User: The target is a bacterial DUF779 domain-containing protein: MVETLSILKPGPIEEFPDLVYVLKHPGTGRYGCFCHDGVHGLACFSTEGGAFRFSEWIDLSGMQSLEMSFDEAREVAKGRPMPVVALMLLDSIREPKVHFVR
The starting binder is a nanobody: DVQLVESGGGLVQAGGSLRLSCAASGFTFSSHNMYWGRQAPGKGREWVSGIVALIGYPYYASSVKGRFTISRDNAKNTLYLQMNNLKPEDTALYYCATEKKVRPFSFEPDFYWGQGTQVTVSS

Here is the predicted structure of the unmutated complex.
């Protein structure tokens, strides 16, 4: 069952798109994560162009952009070791949208 | 420098409870995320619980959710783990941790770890 961005239960929110892009290191297979206000989340983007622009902004080369469903992204985030606890939509870095998965 | 000192471990029967403490010093406790991890004999270290500093959001590994409660007392620079309904598989050395550096983007954060406190749950 999908829950809001409330503090205790993970679940998708209506503000996330059905498809997101994530960043993956092709050599290690690890996914990029972002920390905002102490919250560590799987870095997500609504568009591939947004993921590309973010990668350029942080001077990150060699990353693979992967499209996946919101539900697939949730499973990726759950599979990450702590402290990753959320999906984080970084279409706006200053005001990321957060979906807790733990 | 950074010090994390755990206490409160011991021997307890299955179904029992323990409360772990972690005394922290050498950094601004109230602004740092805090974590509990554990390591059973012959196994790798695993995460148990964490608590986000500013918003106070607690989270748990699925194996302990509903049985363990993380909390912090910023006035005492102390992190707690209340462990209820303990099971033999909870037997481990329990560590507290905090992040060494906070980078906005990363693949793996790095941590300071305490020395650990032993919890042994007999059946």
């Amino acid at each position: 069952m999908v829950e809001t961005l409330s503090i205790l239960k993970p679940g998708p929110i209506e503000e996330f798109p059905d498809l997101v892009y994530v960043l993956k290191h092709p050599g290690t297979g690890r996914y990029g994560c972002f920390c905002h206000d102490g919250v560590h989340g799987l870095a997500c983007f609504s568009t591939e162009g947004g993921a590309f622009r973010f990668s350029e902004w942080i001077d990150l080369s060699g990353m693979q952009s992967l499209e996946m469903s919101f539900d697939e992204a949730r499973e990726v985030a759950k599979g990450r070791p702590m402290p990753v606890v959320a999906l984080m939509l970084l279409d706006s870095i200053r005001e990321p949208k957060v979906h807790f998965v733990r | 420098d950074v010090q994390l000192v755990e206490s409160g471990g011991g021997l307890v029967q299955a179904g029992g409870s323990l409360r772990l403490s972690c005394a922290a010093s050498g950094f601004t406790f109230s602004s740092h995320n805090m974590y509990w991890g554990r390591q059973a004999p012959g196994k790798g270290r695993e995460w148990v619980s964490g608590i986000v500093a500013l918003i106070g959001y607690p989270y748990y590994a699925s194996s302990v959710k509903g049985r363990f409660t993380i909390s912090r007392d910023n006035a005492k620079n102390t992190l707690y783990l209340q462990m209820n309904n303990l099971k033999p598989e909870d037997t481990a050395l329990y560590y507290c941790a905090t992040e060494k550096k906070v980078r906005p983007f990363s693949f793996e954060p790095d941590f300071y770890w305490g020395q650990g406190t032993q919890v042994t749950v007999s059946s």
Where do they meet?

Expert: Every structure and binding effect here is computed rather than measured. Numbering runs sequentially along each chain, with no antibody scheme. The binder's CDR3 makes backbone hydrogen bonds to a target strand at Cys33 and Cys35, and sets its Phe105 in a hydrophobic pocket. CDR1, CDR2 and framework Trp47 cover the target loops around Gly38 and Met82.

User: Binder Pro109 rests against target Pro83. What does Pro109→Ile do to the interaction?

Expert: It is predicted to tighten it, and this mutant becomes the current lead. Ile109 keeps target Pro83 and also reaches His40. Either that reach or release from proline's rigid backbone could explain the gain.

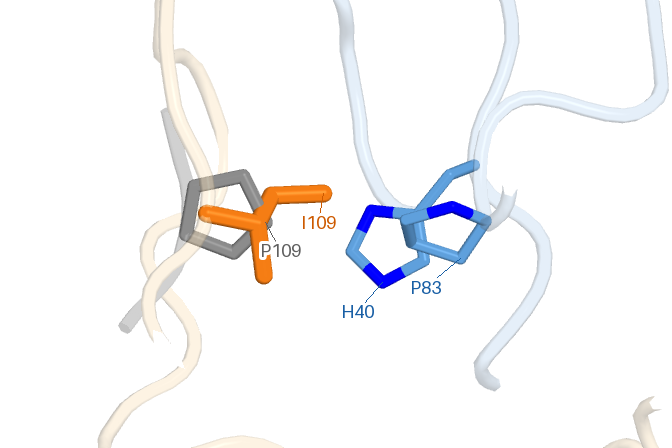
Pro109→Ile beside target His40 and Pro83, with the old side chain gray, the new one orange and target residues blue. These views use one predicted model apiece and draw its polar contacts as dashes; the text goes by what most predictions agree on, which may be fewer bonds.

User: Binder Glu99 hydrogen-bonds to target His40, and Phe105 sits among target Leu23, Phe54, Ile58 and Leu60. How would you categorise Glu99→Gln with Phe105→Trp?

Expert: Affinity-reducing, by prediction, so the lead stays. Both new residues keep the same partners, though binder Trp47 loses its hydrogen bond to target Met82. The lost charge or the bulkier ring may be responsible.

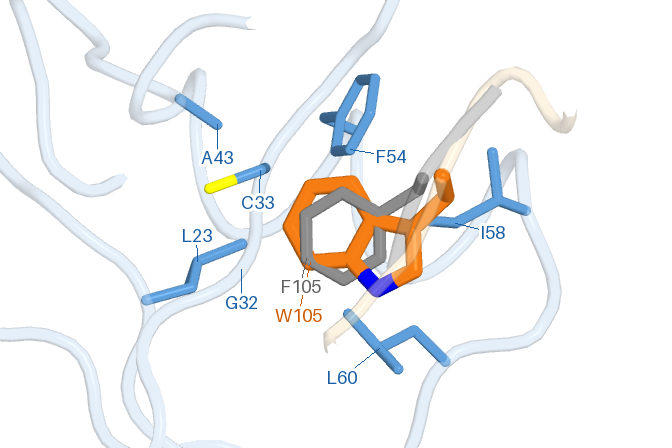
Phe105→Trp among target Leu23, Phe54, Ile58 and Leu60.

User: Binder Asn33 hydrogen-bonds to the backbone of target Gly38. Would Asn33→Leu leave binding unaffected?

Expert: No, predicted binding drops, and Asn33 stays. Leucine touches target Gly38 and His40, but its side chain cannot form a hydrogen bond. That bond seems worth more here than added nonpolar contact.

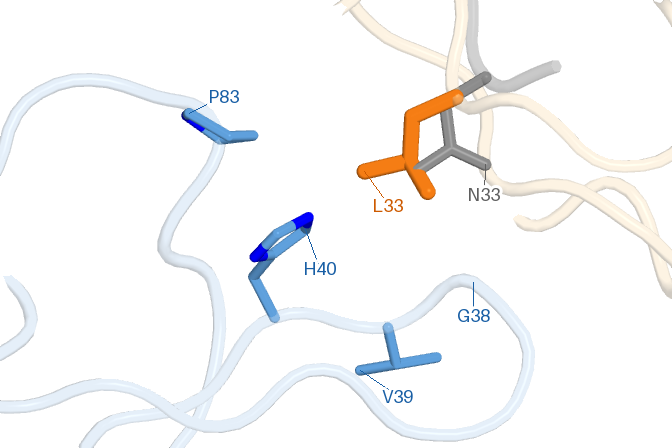
Asn33→Leu near target Gly38, Val39, His40 and Pro83.

User: Binder Pro104 touches target Phe34 and bonds backbone to backbone with Cys35, while Ile109 meets target His40 and Pro83. Would you expect Pro104→Ile with Ile109→Ser to help?

Expert: No, modelled engagement is about the same, and neither change is kept. Ile104 preserves both contacts, whereas Ser109 only grazes target Pro83. The changes may offset each other, or isoleucine's packing at 109 may matter less than the absence of proline.

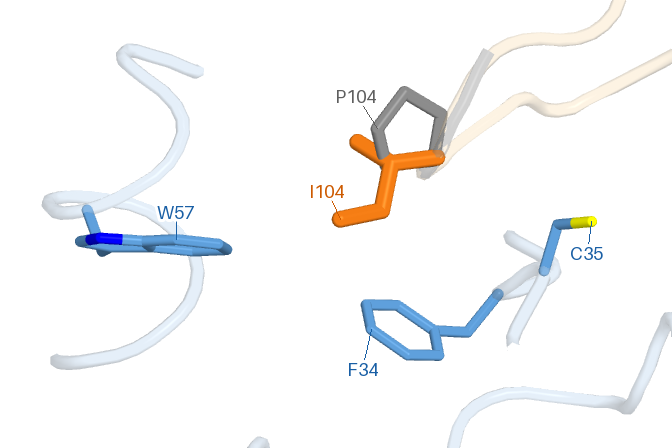
Pro104→Ile near target Phe34, Cys35 and Trp57.

User: Binder Asn33 and Glu99 bond to target Gly38 and His40, respectively. Is complex formation favoured or disfavoured by Asn33→Asp with Glu99→Asp?

Expert: Strongly disfavoured in the prediction, so the lead stands. No reliable bound arrangement emerges, leaving no contacts to interpret. Charged aspartate lacks asparagine's hydrogen-bond donor and is shorter than glutamate, so either bond could suffer.

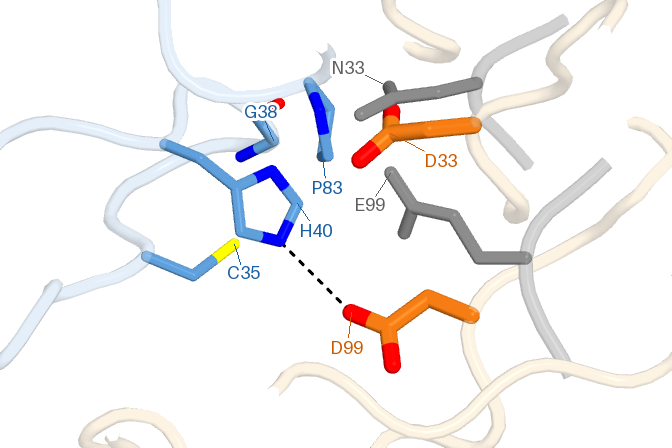
Asn33→Asp and Glu99→Asp with target Cys35, Gly38, His40 and Pro83.

User: Binder Tyr59 lies against target Met82, Val85 and Arg102. What is the expected outcome of Tyr59→Phe?

Expert: Probably unchanged binding, and the lead keeps tyrosine. Phenylalanine retains target Met82 and Val85 and trades Arg102 for Pro83, which suggests that the hydroxyl is dispensable.

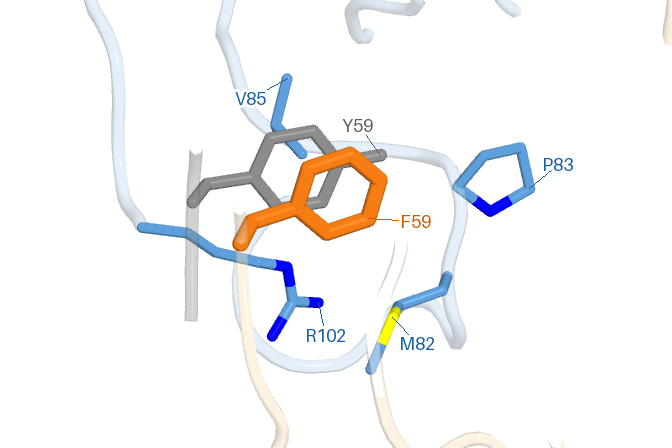
Tyr59→Phe beside target Met82, Pro83, Val85 and Arg102.

User: In CDR2, Val52 touches target Gly38, and Leu54 has no lasting contact. What do Val52→Ile and Leu54→Thr do to the interaction?

Expert: They tighten it in the model, and both enter the current lead. Ile52 lies against target Val39, while Thr54 touches target Asp37 and hydrogen-bonds to its backbone. A longer hydrophobic side chain and a new hydroxyl could each contribute, but their effects cannot be separated.

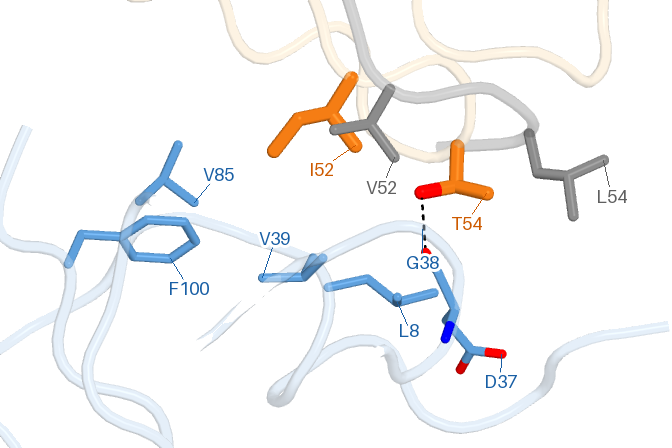
Val52→Ile and Leu54→Thr near target Asp37, Gly38 and Val39.

User: Binder Phe105 fills the pocket, and Ser106 pairs with the backbone of target Cys33. How would you categorise Phe105→Tyr with Ser106→Arg?

Expert: Predicted to be affinity-reducing, so both are dropped. Tyr105 retains only target Ile58, Arg106 loses the backbone bond, and binder Phe107 loses its bond to target Arg80. A hydroxyl may be unwelcome in the oily pocket, or arginine may pull the loop out of place.

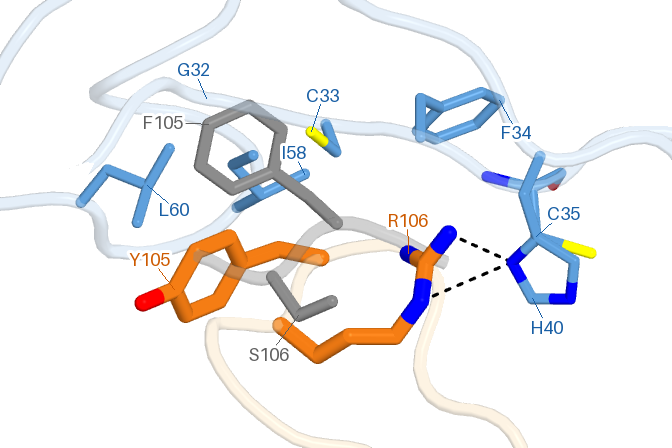
Phe105→Tyr and Ser106→Arg near target Cys33, His40, Ile58 and Leu60.

User: Binder Pro58 has no stable target contact, and Pro104 meets target Phe34 and Cys35. Would Pro58→Thr with Pro104→Gly leave binding unaffected?

Expert: Yes, computed binding is essentially unaffected, and the lead stays. Thr58 finds no steady partner. Gly104 gives up target Phe34 but keeps the Cys35 bond, so the backbone is probably what counts at 104.

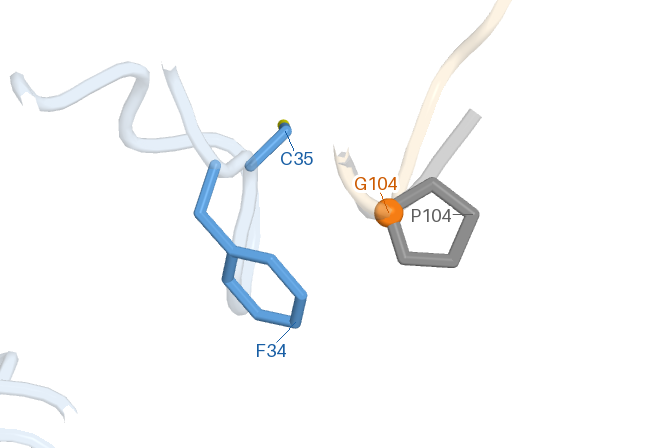
Pro104→Gly beside target Phe34 and Cys35.

User: Binder Arg103 just brushes target Cys35, and Ser106 bonds to target Cys33. Should Arg103→Gly with Ser106→Leu help engagement?

Expert: No, it is expected to hinder it, and neither is adopted. Gly103 still brushes Cys35, but Leu106 loses the backbone bond and only skims target Tyr31 and Cys33. Leucine may fit poorly along the strand, or glycine at 103 may make the loop too mobile.

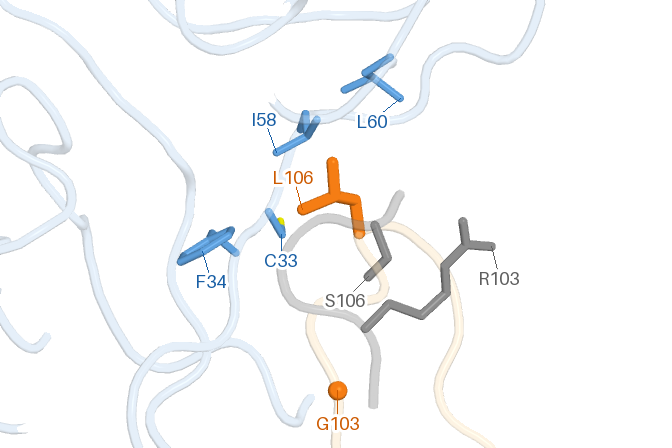
Ser106→Leu and Arg103→Gly with target Cys33, Phe34, Ile58 and Leu60.

User: Binder Asn33 bonds to target Gly38, and Phe105 occupies the pocket. Do Asn33→Asp and Phe105→Leu favour or disfavour the complex?

Expert: They are predicted to disfavour it heavily, so the lead is retained. The binder cannot be placed with confidence. Both mutants carrying Asp33 fare very badly, which casts suspicion on it, but neither isolates it, and leucine may also underfill the pocket.

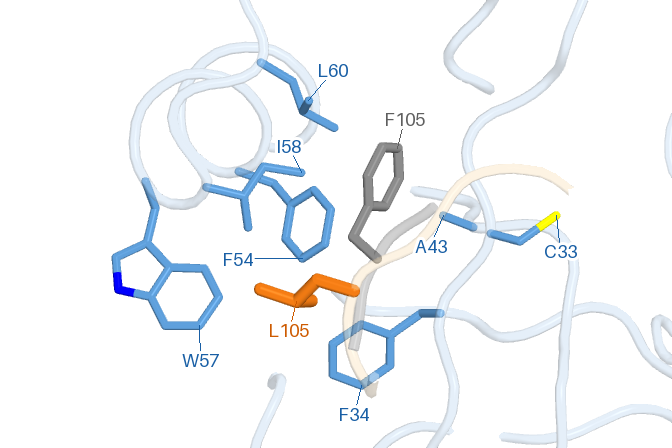
Phe105→Leu with target Phe34, Ala43, Phe54, Ile58 and Leu60.

User: Binder Ile52 contacts target Val39, and binder Val102 contacts target Cys35. What is expected of Ile52→Asp with Val102→Ala?

Expert: Probably greatly diminished binding, so both are discarded. There is no trustworthy model of this complex. Placing a charge against a nonpolar valine is a plausible cost, and alanine offers less surface for packing.

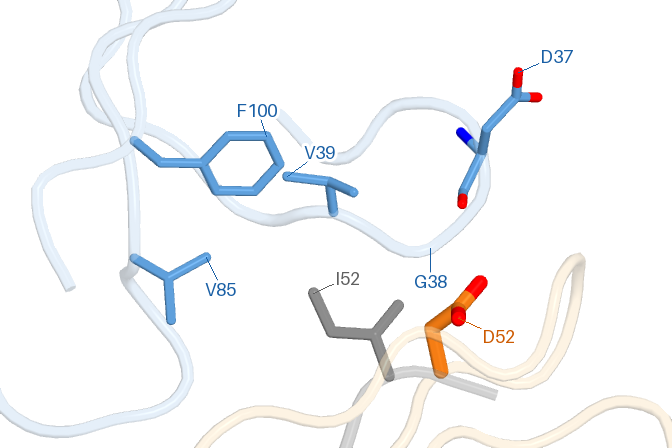
Ile52→Asp with target Asp37, Gly38, Val39, Val85 and Phe100.

User: In the current lead, Tyr59 touches target Met82, Val85 and Arg102 and bonds to the Met82 backbone. What does Tyr59→Gly do?

Expert: It loosens the predicted interaction, so tyrosine stays. Glycine scarcely reaches target Met82. Since phenylalanine is tolerated, the ring's packing appears to be the main contribution.

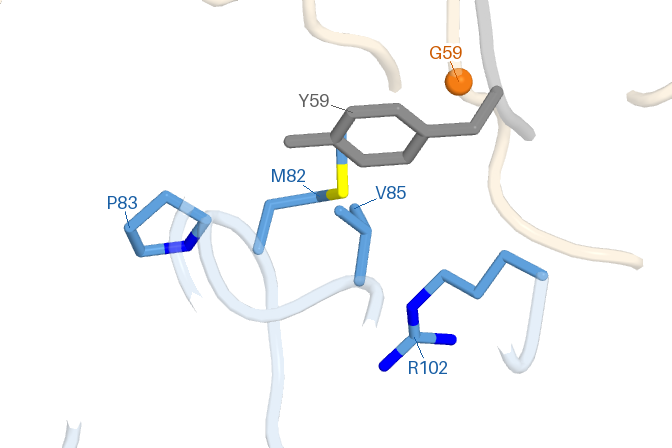
Tyr59→Gly beside target Met82, Pro83, Val85 and Arg102.

User: Binder Pro104 meets target Phe34 and Cys35, while Ser106 has only its backbone bond to target Cys33. How would you categorise Pro104→Gly with Ser106→Tyr?

Expert: Affinity-enhancing, as computed, and this mutant becomes the current lead. Both backbone bonds survive. Tyr106 also lies against target Cys33, Phe34 and His40 and hydrogen-bonds to His40, although binder Val102 and Ile109 lose touch with target Cys35 and His40, respectively. The tyrosine plausibly drives the gain, since Gly104 is neutral alongside Thr58, but glycine may help accommodate the ring.

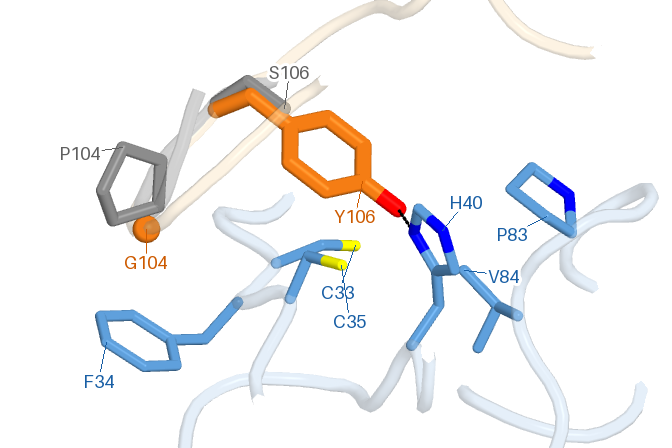
Ser106→Tyr and Pro104→Gly near target Cys33, Phe34, Cys35 and His40.

User: Binder Gly104 bonds to the backbone of target Cys35. Would Gly104→Ala leave binding unaffected?

Expert: Yes, predicted binding is much the same, and glycine stays. Alanine keeps the bond and touches target Phe34, while binder Tyr106 loses that contact. Again, the side chain at 104 seems to matter little.

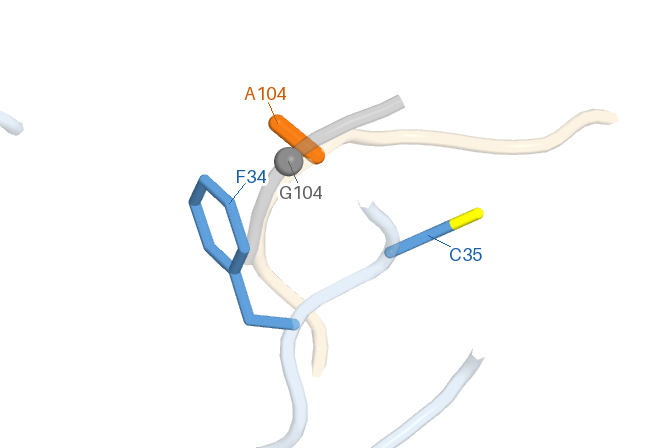
Gly104→Ala beside target Phe34 and Cys35.

User: Binder Tyr35 rests on target Met82 and Pro83, and Tyr106 on target Cys33, Phe34 and His40. Would you expect Tyr35→Arg with Tyr106→Asn to help?

Expert: No, modelled engagement is far weaker, so both tyrosines remain. Arg35 retains only target Pro83. Asn106 keeps target Cys33, including the backbone bond, but loses Phe34 and His40. Lost aromatic packing and the missing His40 bond are likely causes, with each change's share unknown.

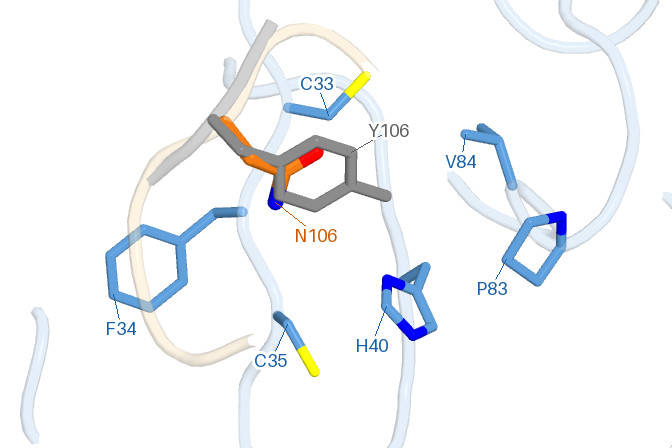
Tyr106→Asn near target Cys33, Phe34 and His40.

User: Neither binder Pro58 nor Lys100 touches the target consistently. Is complex formation favoured or disfavoured by Pro58→Thr with Lys100→Pro?

Expert: Disfavoured, by prediction, and the lead is unchanged. Neither new residue makes a steady contact, so direct interactions do not explain it. Binder Glu99 loses its packing against target His40, hinting that a neighbouring proline distorts CDR3.

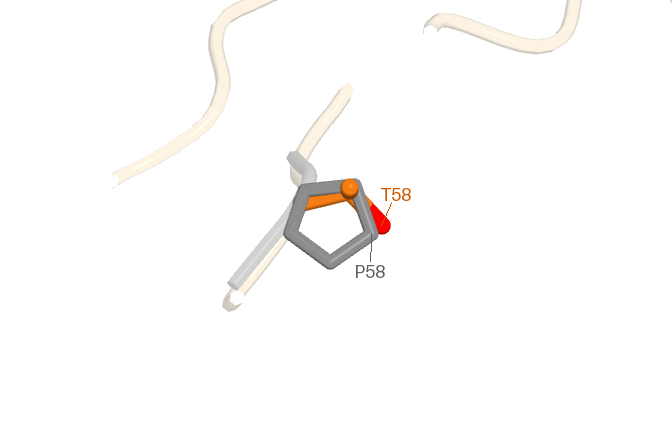
Pro58→Thr, with no target residue close enough to draw.

User: Which design comes out best overall?

Expert: The one carrying Val52→Ile, Leu54→Thr, Pro104→Gly, Ser106→Tyr and Pro109→Ile. It is predicted to bind far better than the start, with a confidently modelled interface.
Its sequence is: DVQLVESGGGLVQAGGSLRLSCAASGFTFSSHNMYWGRQAPGKGREWVSGIIATIGYPYYASSVKGRFTISRDNAKNTLYLQMNNLKPEDTALYYCATEKKVRGFYFEIDFYWGQGTQVTVSS

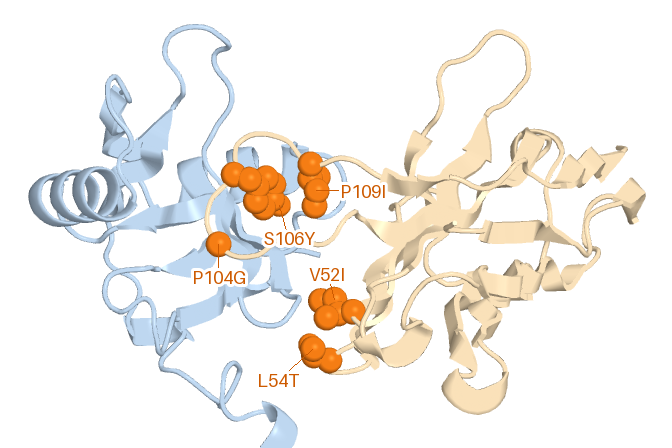
The final complex, with the target pale blue, the binder pale orange and side chains that differ from the start as orange spheres.

User: What does this target want from a binder?

Expert: The predictions favour a CDR3 whose backbone at 104 and 106 pairs with target Cys35 and Cys33. Between those bonds, Phe105 fills the hydrophobic pocket. Position 104 tolerates several side chains, while 106 does best with tyrosine, which both packs on the strand and joins binder Glu99 in bonding to target His40.

Around that core, they favour hydrogen-bond donors at binder 33 and 54 for the backbone of target Gly38 and Asp37, and a hydrophobic residue at 52 for target Val39. Aromatic rings at binder 35, 47 and 59, together with Ile109, cover the target loop around Met82 and Pro83.

They argue against leucine at 33 and against removing the ring at 59. Less certainly, because the evidence comes from paired changes, they discourage aspartate at 33, 52 or 99, replacing Phe105 or Tyr35, proline at 100, and arginine, leucine or asparagine at 106.